Q: Which surface of the target does the binder cover?

A: The target is a DinB family protein from an Anaerolineales bacterium. The binder, a 69-residue minibinder, lies across a mostly helical face that mixes aromatic and polar side chains. Every structure here is computed, and every binding outcome is inferred from those structures, not measured.

Q: The target sequence is MTDWVSWFRYQLKASADGFEWGLSQIPVRFLDQLPPDPGYLGTWTPVRHVWHVTEYEKCLAIPSMYQWIDASKAIEEEWPDDDETWAKVQNRSAEELIANFRRVRQQQIDMLDQLTNVDWSAPRETLWGMKPLSMVVTKTFQHTYEHGDTLMRMGLWWEVILQEIEEAKESKNTDD

The starting binder, our first parent sequence, is SEEEEFYYSVYESFKILVKQLKPPYKNYKGVKERAKYYAEKLKELIETQPLFKEEYEEMYNEIKEYLNS

Backbone model:
């Protein structure tokens, strides 16, 4: 018997810890600000990344897992419009958004207890077509790490890029 | 195949960790403990699963180097 439930539980926990660590590297004053250099740091505020990762898990990943648990609760056909849905909640505090991320991640982790005797490779209908359960769970932590990587870049480069922009405005050169 | 897709998802999780072993991410909280766990799993996979064996061996060596640094 494979220990795949323990493997995926570990990955979901680890990706959440990594995501929150990446977020913690961003100065608090920037959490609700648009970053400089959107080609490199993206076009979203840090807290929008927190909300987006949570919404993906809540609305796509968790509902898809029901195909292996109780198909009557499986994914519905309607996905929320990301921009429109974010506009409704963008005034929430970072603390509220982080707490919701933790709660939803724990929900997916807890669902693994219902998957100890299923075939993780057996395909079911998902957002991505006929895919195995392992793909559904992997997309959760892969997606989490992808957005966490952006947060880590923000923590590293946001202030550096702002400084470079200011220095360019001052037109430094050898003549000065 | 279904089995190949399963093991591809496992392989992807290791790639994410290896990225975190390099600057600037290598001091990321919890990375050292994850690296220890992943090294154990990679050793098991190298011995039992032919898919991605060469890639896993390379990742294993990178993880070992990180842990010994």
């Amino acid at each position: 018997m494979t220990d795949w439930v323990s493997w995926f539980r570990y990955q979901l926990k680890a990706s959440a810890d990594g995501f929150e660590w990446g977020l913690s590297q961003i100065p608090v004053r920037f959490l609700d600000q648009l970053p400089p250099d959107p080609g490199y740091l993206g076009t979203w505020t840090p807290v929008r990344h927190v909300w987006h990762v949570t919404e993906y898990e809540k609305c796509l990943a968790i509902p898809s897992m029901y195909q292996w648990i109780d198909a009557s609760k499986a994914i519905e056909e309607e996905w929320p419009d990301d921009d429109e849905t974010w506009a409704k909640v963008q005034n929430r505090s970072a603390e509220e958004l982080i707490a919701n991320f933790r709660r939803v991640r724990q929900q997916q982790i807890d669902m693994l207890d219902q998957l100890t005797n299923v075939d993780w490779s057996a395909p079911r209908e998902t957002l991505w077509g006929m895919k195995p359960l392992s793909m559904v769970v992997t997309k959760t932590f892969q997606h989490t790490y992808e957005h966490g990587d952006t947060l880590m870049r923000m923590g590293l480069w946001w202030e550096v890029i702002l400084q470079e922009i200011e220095e360019a405005k001052e037109s430094k050169n050898t003549d000065d | 195949s279904e089995e190949e897709e399963f093991y591809y998802s496992v392989y992807e999780s290791f790639k994410i960790l290896v990225k975190q072993l390099k600057p600037p991410y290598k001091n990321y909280k919890g990375v050292k403990e994850r690296a220890k766990y992943y090294a154990e799993k990679l050793k098991e996979l190298i011995e039992t699963q032919p898919l991605f064996k060469e890639e896993y061996e390379e990742m294993y060596n990178e993880i070992k180097e990180y842990l010994n640094s």

The first trial changes binder Phe6 to Met and Val10 to Ala. Phe6 rests against target Trp4, Phe8, Trp120 and Ser134, and Val10 against Trp4 and Trp7. What consequence does this have for binding?

A: Binding is predicted to weaken, and the binder has no reliable placement. Losing a ring and shortening a branched side chain probably leaves this aromatic patch poorly covered, though neither replacement can be blamed individually.

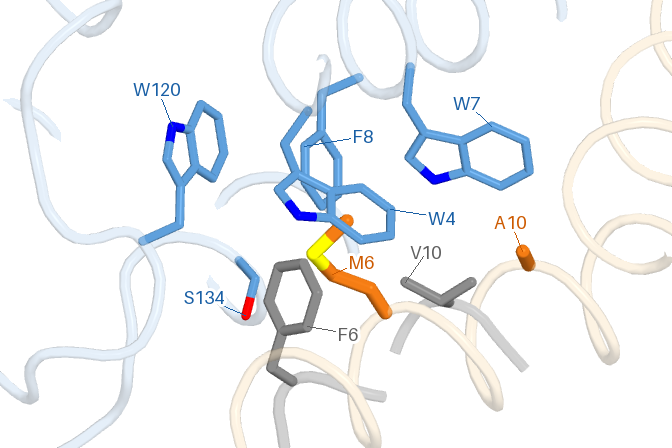
Phe6 to Met and Val10 to Ala near target Trp4, Trp7 and Phe8, with old side chains gray, new ones orange and target residues blue. Each close-up shows one of several predicted models, with close polar atoms joined by dashes; the description keeps to bonds found in a majority of the models.

Q: Binder Ser13 touches target Phe141. What does Ser13 to Leu do to affinity?

A: It lowers the predicted affinity, and no convincing complex forms. Leucine might seem a natural neighbor for phenylalanine, but the space may only fit a small residue.

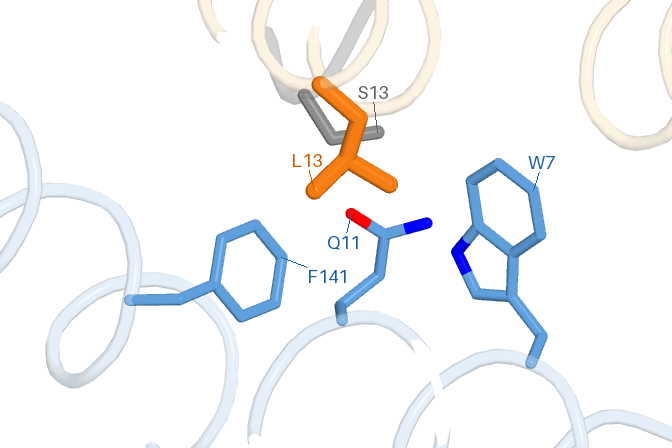
Ser13 to Leu beside target Trp7, Gln11 and Phe141.

Q: Binder Asn27 grazes target Trp21, and binder Arg34 lies against Tyr10. Do Asn27 to Val and Arg34 to Met together compromise binding?

A: No, predicted binding roughly matches that of the parent sequence, which is retained. Val27 settles against Trp21 and Met34 against Ala14 and Tyr145, while binder Lys19 loses its salt bridge to target Asp149. Gains and losses may cancel.

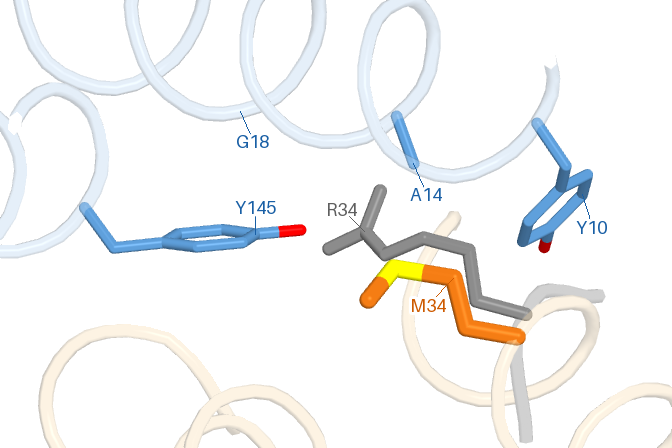
Arg34 to Met with target Tyr10, Ala14 and Tyr145.

Q: Binder Glu5 only brushes target Lys131, Pro132 and Met135, and binder Gly30 makes no lasting contact. Do Glu5 to Asp and Gly30 to Phe give the target a stronger partner?

A: Yes, a much stronger one in the predictions, and this becomes the parent sequence. The binder shifts, with Asp5 touching target Trp4 and hydrogen bonding to Ser121, and Phe30 lying against Trp21 and Met152. The ring plausibly covers unused hydrophobic surface while the shorter acid finds a polar partner, but their contributions cannot be separated.

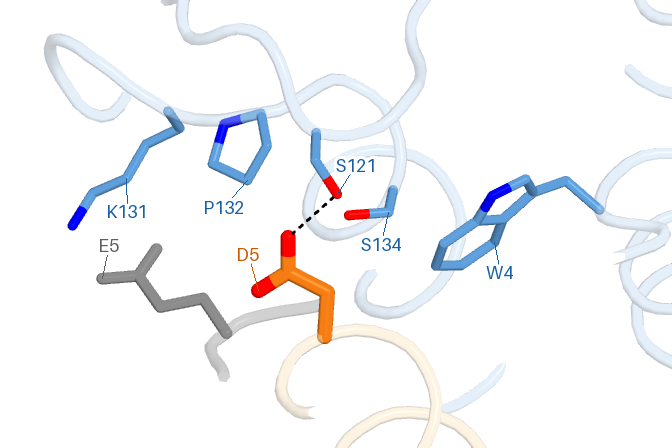
Glu5 to Asp near target Trp4, Ser121 and Pro132.

Q: Binder Tyr37 sits against target Trp7 and Tyr10. How does Tyr37 to Glu affect binding?

A: Predicted binding becomes far weaker. Glu37 keeps Tyr10 but loses Trp7, the binder moves, and Asp5's hydrogen bond to target Ser121 disappears. A carboxylate is probably a poor substitute for a ring against this aromatic pair.

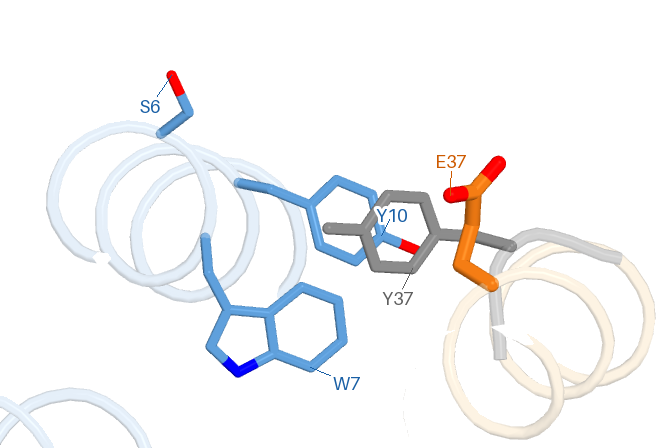
Tyr37 to Glu beside target Trp7 and Tyr10.

Q: Binder Phe6 now touches target Thr2, Trp4 and Trp7, and binder Tyr25 touches Met152 and Leu156. What do Phe6 to Leu and Tyr25 to Met do to affinity?

A: They lower it sharply in the model. Leu6 contacts Trp4 and Phe8 but gives up Thr2 and Trp7, while Met25 keeps only Met152. Hydrophobicity without the rings' broad shape seems insufficient, although either replacement could account for the drop.

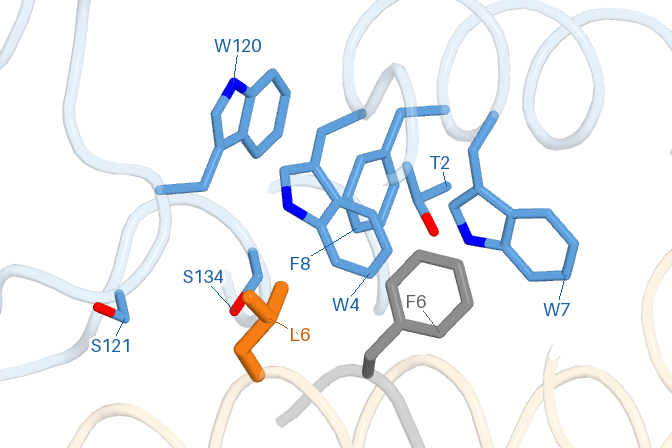
Phe6 to Leu among target Thr2, Trp4, Trp7 and Phe8.

Q: Does Tyr25 to Phe alone, in the binder loop against target Met152 and Leu156, compromise binding?

A: Yes, severely, according to the prediction, which finds no dependable binding position. Only the hydroxyl is removed. Tyr25 hydrogen bonds to target Asp149 in the starting design, so a polar role is plausible, but its packing contacts in the parent sequence do not explain the loss.

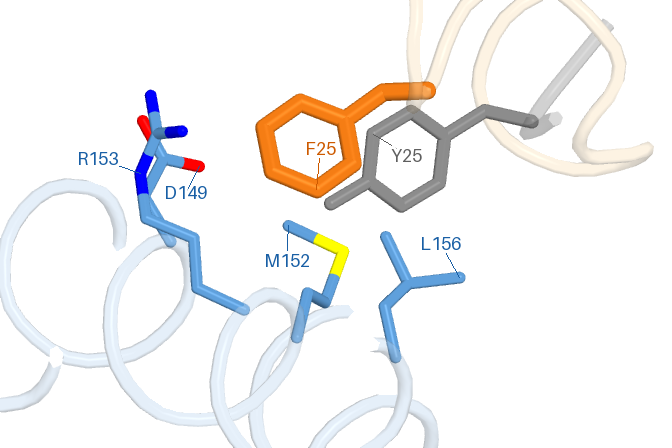
Tyr25 to Phe near target Asp149, Met152 and Leu156.

Q: Arg34, in the binder's second helix, now leans on target Tyr145. Does Arg34 to Glu make a stronger partner?

A: No, it is predicted to make a far weaker one, with no settled placement. Arginine's flat, positive tip can lie favorably against an aromatic ring, an interaction the shorter, negative glutamate probably cannot replace.

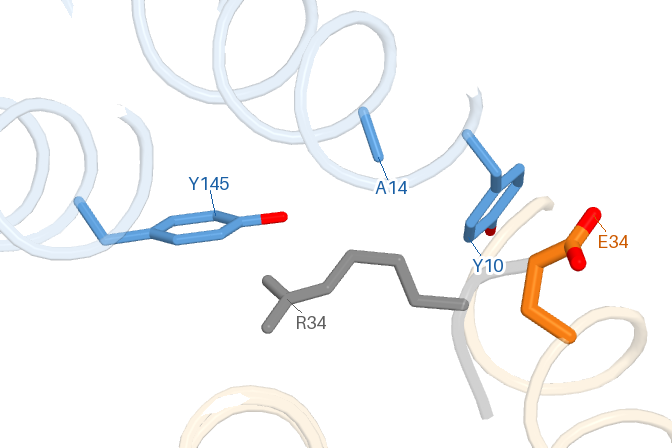
Arg34 to Glu with target Tyr10, Ala14 and Tyr145.

Q: Tyr8, in the binder's first helix, contacts target Thr138. What follows for binding from Tyr8 to Trp?

A: Computed binding becomes much weaker, and the arrangement of the complex is uncertain. The larger ring system may not fit here, and it lacks tyrosine's hydroxyl for nearby polar groups.

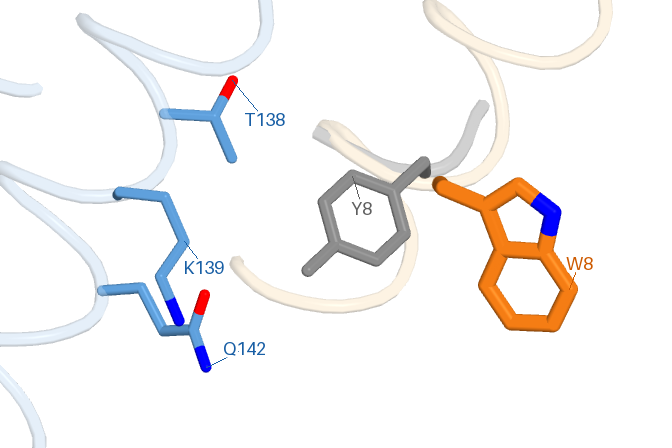
Tyr8 to Trp near target Thr138, Lys139 and Gln142.

Q: Returning to binder Arg34 against target Tyr145, what does Arg34 to Leu do to affinity?

A: Expected affinity falls steeply, and the binder finds no clear position. Leucine may lack the necessary reach. The longer methionine is tolerated earlier, though alongside Asn27 to Val and before the binder shifts.

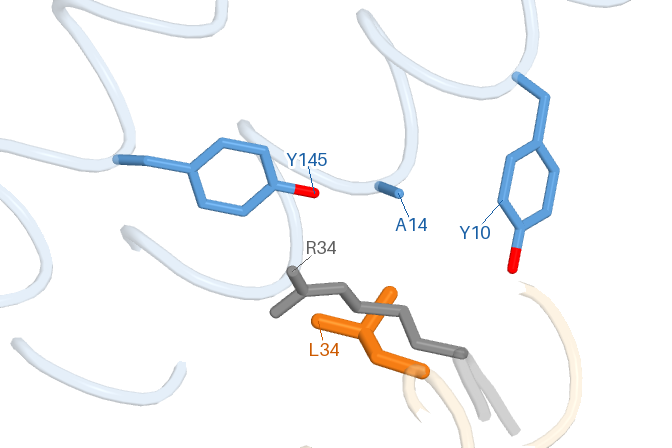
Arg34 to Leu beside target Tyr10, Ala14 and Tyr145.

Q: Binder Ser13 still touches target Phe141, while binder Lys29 has no consistent contact. Does combining Ser13 to Leu with Lys29 to Pro compromise binding?

A: Yes, predicted binding suffers greatly, with no trustworthy complex. This fits the earlier suggestion of crowding at position 13, but proline could also disturb the backbone where the second helix begins.

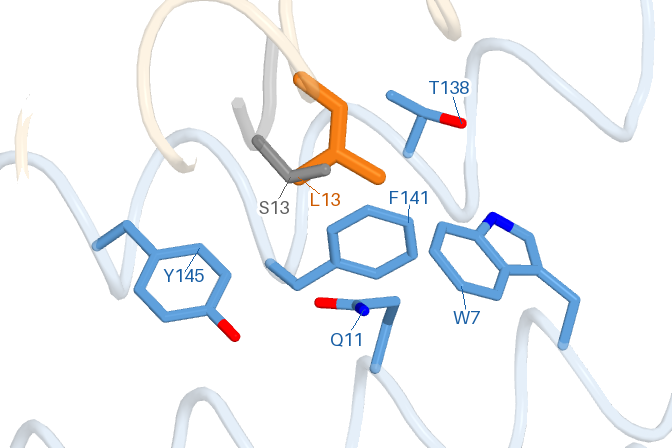
Ser13 to Leu among target Trp7, Gln11, Phe141 and Tyr145.

Q: Binder Val10 rests on target Trp7, and binder Arg34 on Tyr145. Would Val10 to Lys with Arg34 to Ile offer a stronger partner?

A: No, the modelled partner is far weaker and cannot be placed reliably. Lysine brings charge and length to a compact hydrophobic contact, and isoleucine is short and branched. Either could be responsible.

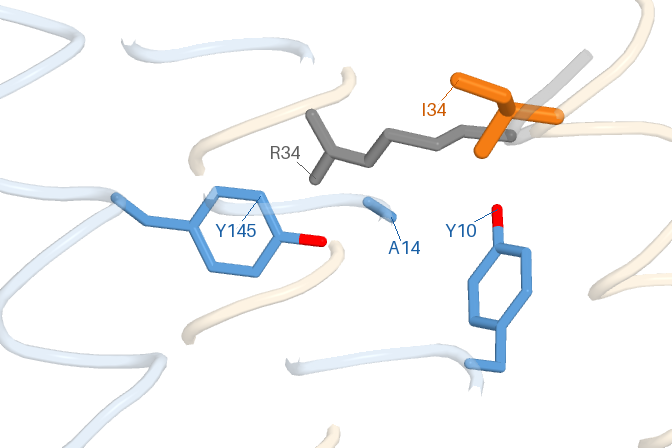
Arg34 to Ile near target Tyr10, Ala14 and Tyr145.

Q: Binder Arg34 to Lys keeps the positive charge at the contact with target Tyr145. What is the consequence for binding?

A: Binding is predicted to become far weaker, again without a well-defined complex. Charge alone appears insufficient. In this parent sequence, arginine's reach and its flat, hydrogen-bonding guanidinium group may be what matter.

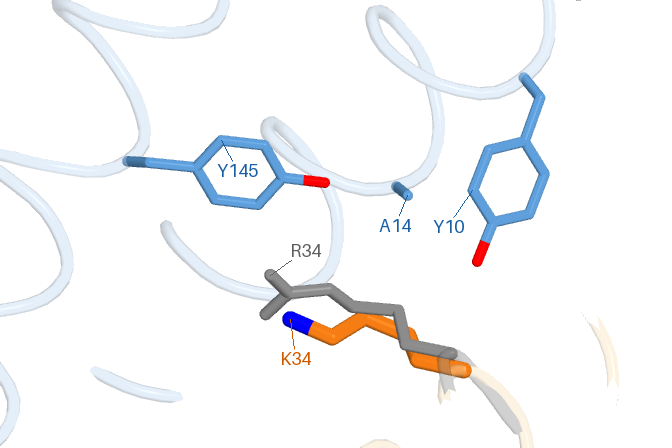
Arg34 to Lys with target Tyr10, Ala14 and Tyr145.

Q: Binder Tyr38 touches target Trp7 and hydrogen bonds to Gln11. What does Tyr38 to Leu do to affinity?

A: It raises the predicted affinity, and Leu38 is carried into the parent sequence. Leucine keeps the Trp7 contact and gives up the hydrogen bond. Binder Ser13 now reaches target Trp7, Glu12 reaches Thr138 and Ile16 reaches Glu146, although Glu12 loses its hydrogen bond to Gln142. The smaller side chain may let the first helix sit more closely.

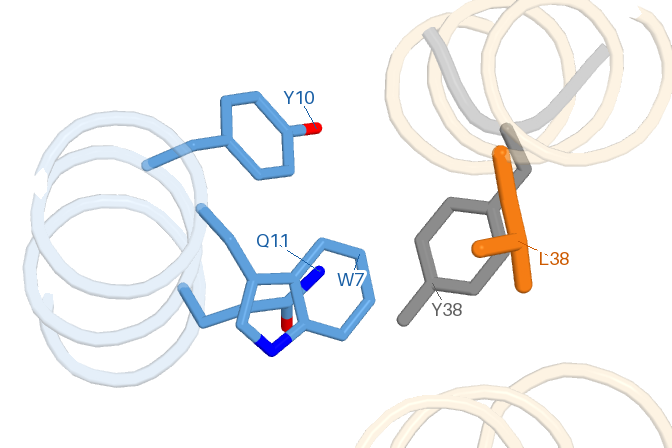
Tyr38 to Leu beside target Trp7, Tyr10 and Gln11.

Q: Binder Val18 has no regular target contact, and binder Gln20 just skims Asp149 and Met152. Do Val18 to Thr and Gln20 to Tyr compromise binding?

A: No, computed binding is about level, so the parent sequence stays. Thr18 remains out of contact and Tyr20 lies against Met152. Binder Ile16 trades target Glu146 for Phe141, so the interface may be rearranged more than improved.

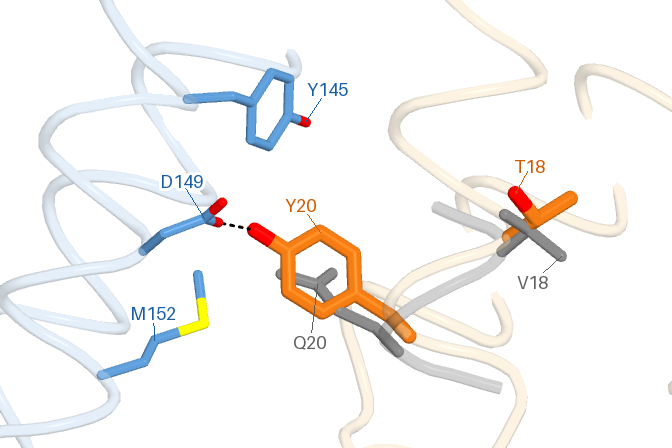
Gln20 to Tyr and Val18 to Thr, with target Tyr145, Asp149 and Met152.

Q: Binder Tyr7 has no stable contact with the target in this parent sequence. Does Tyr7 to Phe yield a stronger partner?

A: No, an equivalent one by prediction, and it is not adopted. Phe7 also stays clear of the target, which probably explains why this hydroxyl is dispensable.

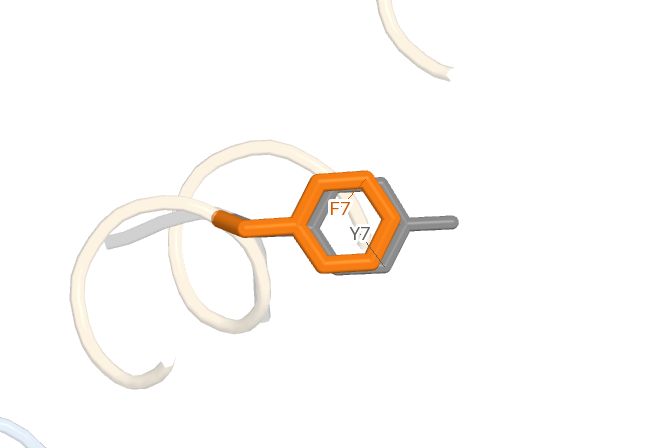
Tyr7 to Phe, with no target residue close enough to draw.

Q: Binder Glu12 sits against target Thr138 and Gln142, and binder Gln20 lightly touches Asp149 and Met152. What do Glu12 to Gln and Gln20 to Tyr mean for binding?

A: Predicted binding becomes much weaker, with no credible placement. Tyr20 is tolerated alongside Thr18, so suspicion falls on the loss of Glu12's charge, perhaps useful near target Lys139. No variant tests that replacement alone.

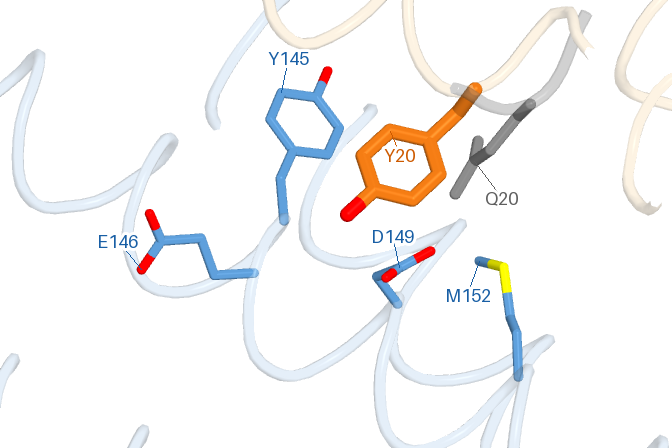
Gln20 to Tyr near target Tyr145, Asp149 and Met152.

Q: Binder Gln20 has that same light contact, and binder Tyr37 covers target Trp7 and Tyr10. What do Gln20 to Arg and Tyr37 to Arg do to affinity?

A: They greatly lower the modelled affinity. Arg20 forms a salt bridge with target Asp149 and touches Met152, but Arg37 keeps only Tyr10. Glu37 also loses Trp7, so the missing ring is the likelier cause, though this pair does not isolate it.

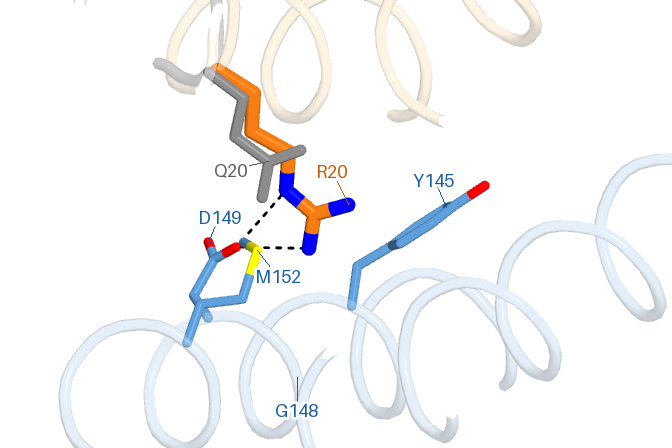
Gln20 to Arg beside target Tyr145, Asp149 and Met152.

Q: Which design is best overall?

A: The one carrying Glu5 to Asp, Gly30 to Phe and Tyr38 to Leu. It has a confidently modelled interface and far stronger predicted binding than the start.

Its sequence is SEEEDFYYSVYESFKILVKQLKPPYKNYKFVKERAKYLAEKLKELIETQPLFKEEYEEMYNEIKEYLNS

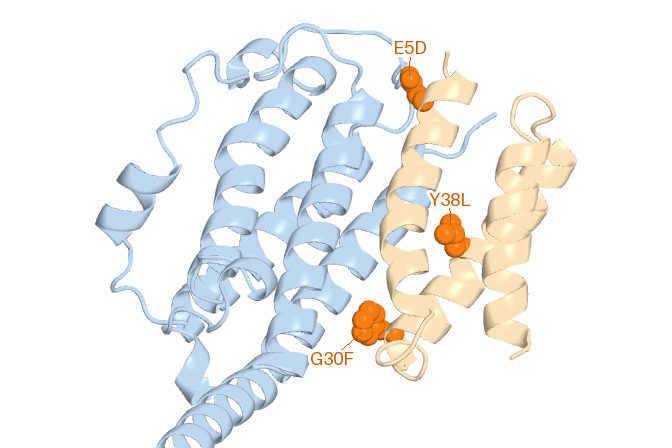
The final complex, with the target pale blue, the binder pale orange and side chains that differ from the start as orange spheres.

Q: What does this target want from a binder?

A: The predictions favor close hydrophobic cover of target Trp4 and Trp7, supplied by binder Phe6, Val10, Tyr37 and Leu38. Position 37 does better with a ring than with a charge, while position 38 prefers leucine to tyrosine. At the other end, they favor tyrosine, hydroxyl included, at binder position 25 against target Met152 and Leu156. Phe30 against target Trp21 and Met152 and Asp5 bonding to Ser121 are favored as a pair.

Between these patches, the predictions favor a small Ser13 by target Phe141, Tyr8 by Thr138 and Lys139, and probably an acidic Glu12. They also favor Arg34, which in the final model both packs against target Tyr145 and hydrogen bonds to it.

They argue against extra bulk at binder positions 8 and 13, and against glutamate, leucine or even lysine at 34. They also caution against judging a design by a single contact, since one variant gains a salt bridge and fares worse, while another gives up a hydrogen bond and fares better.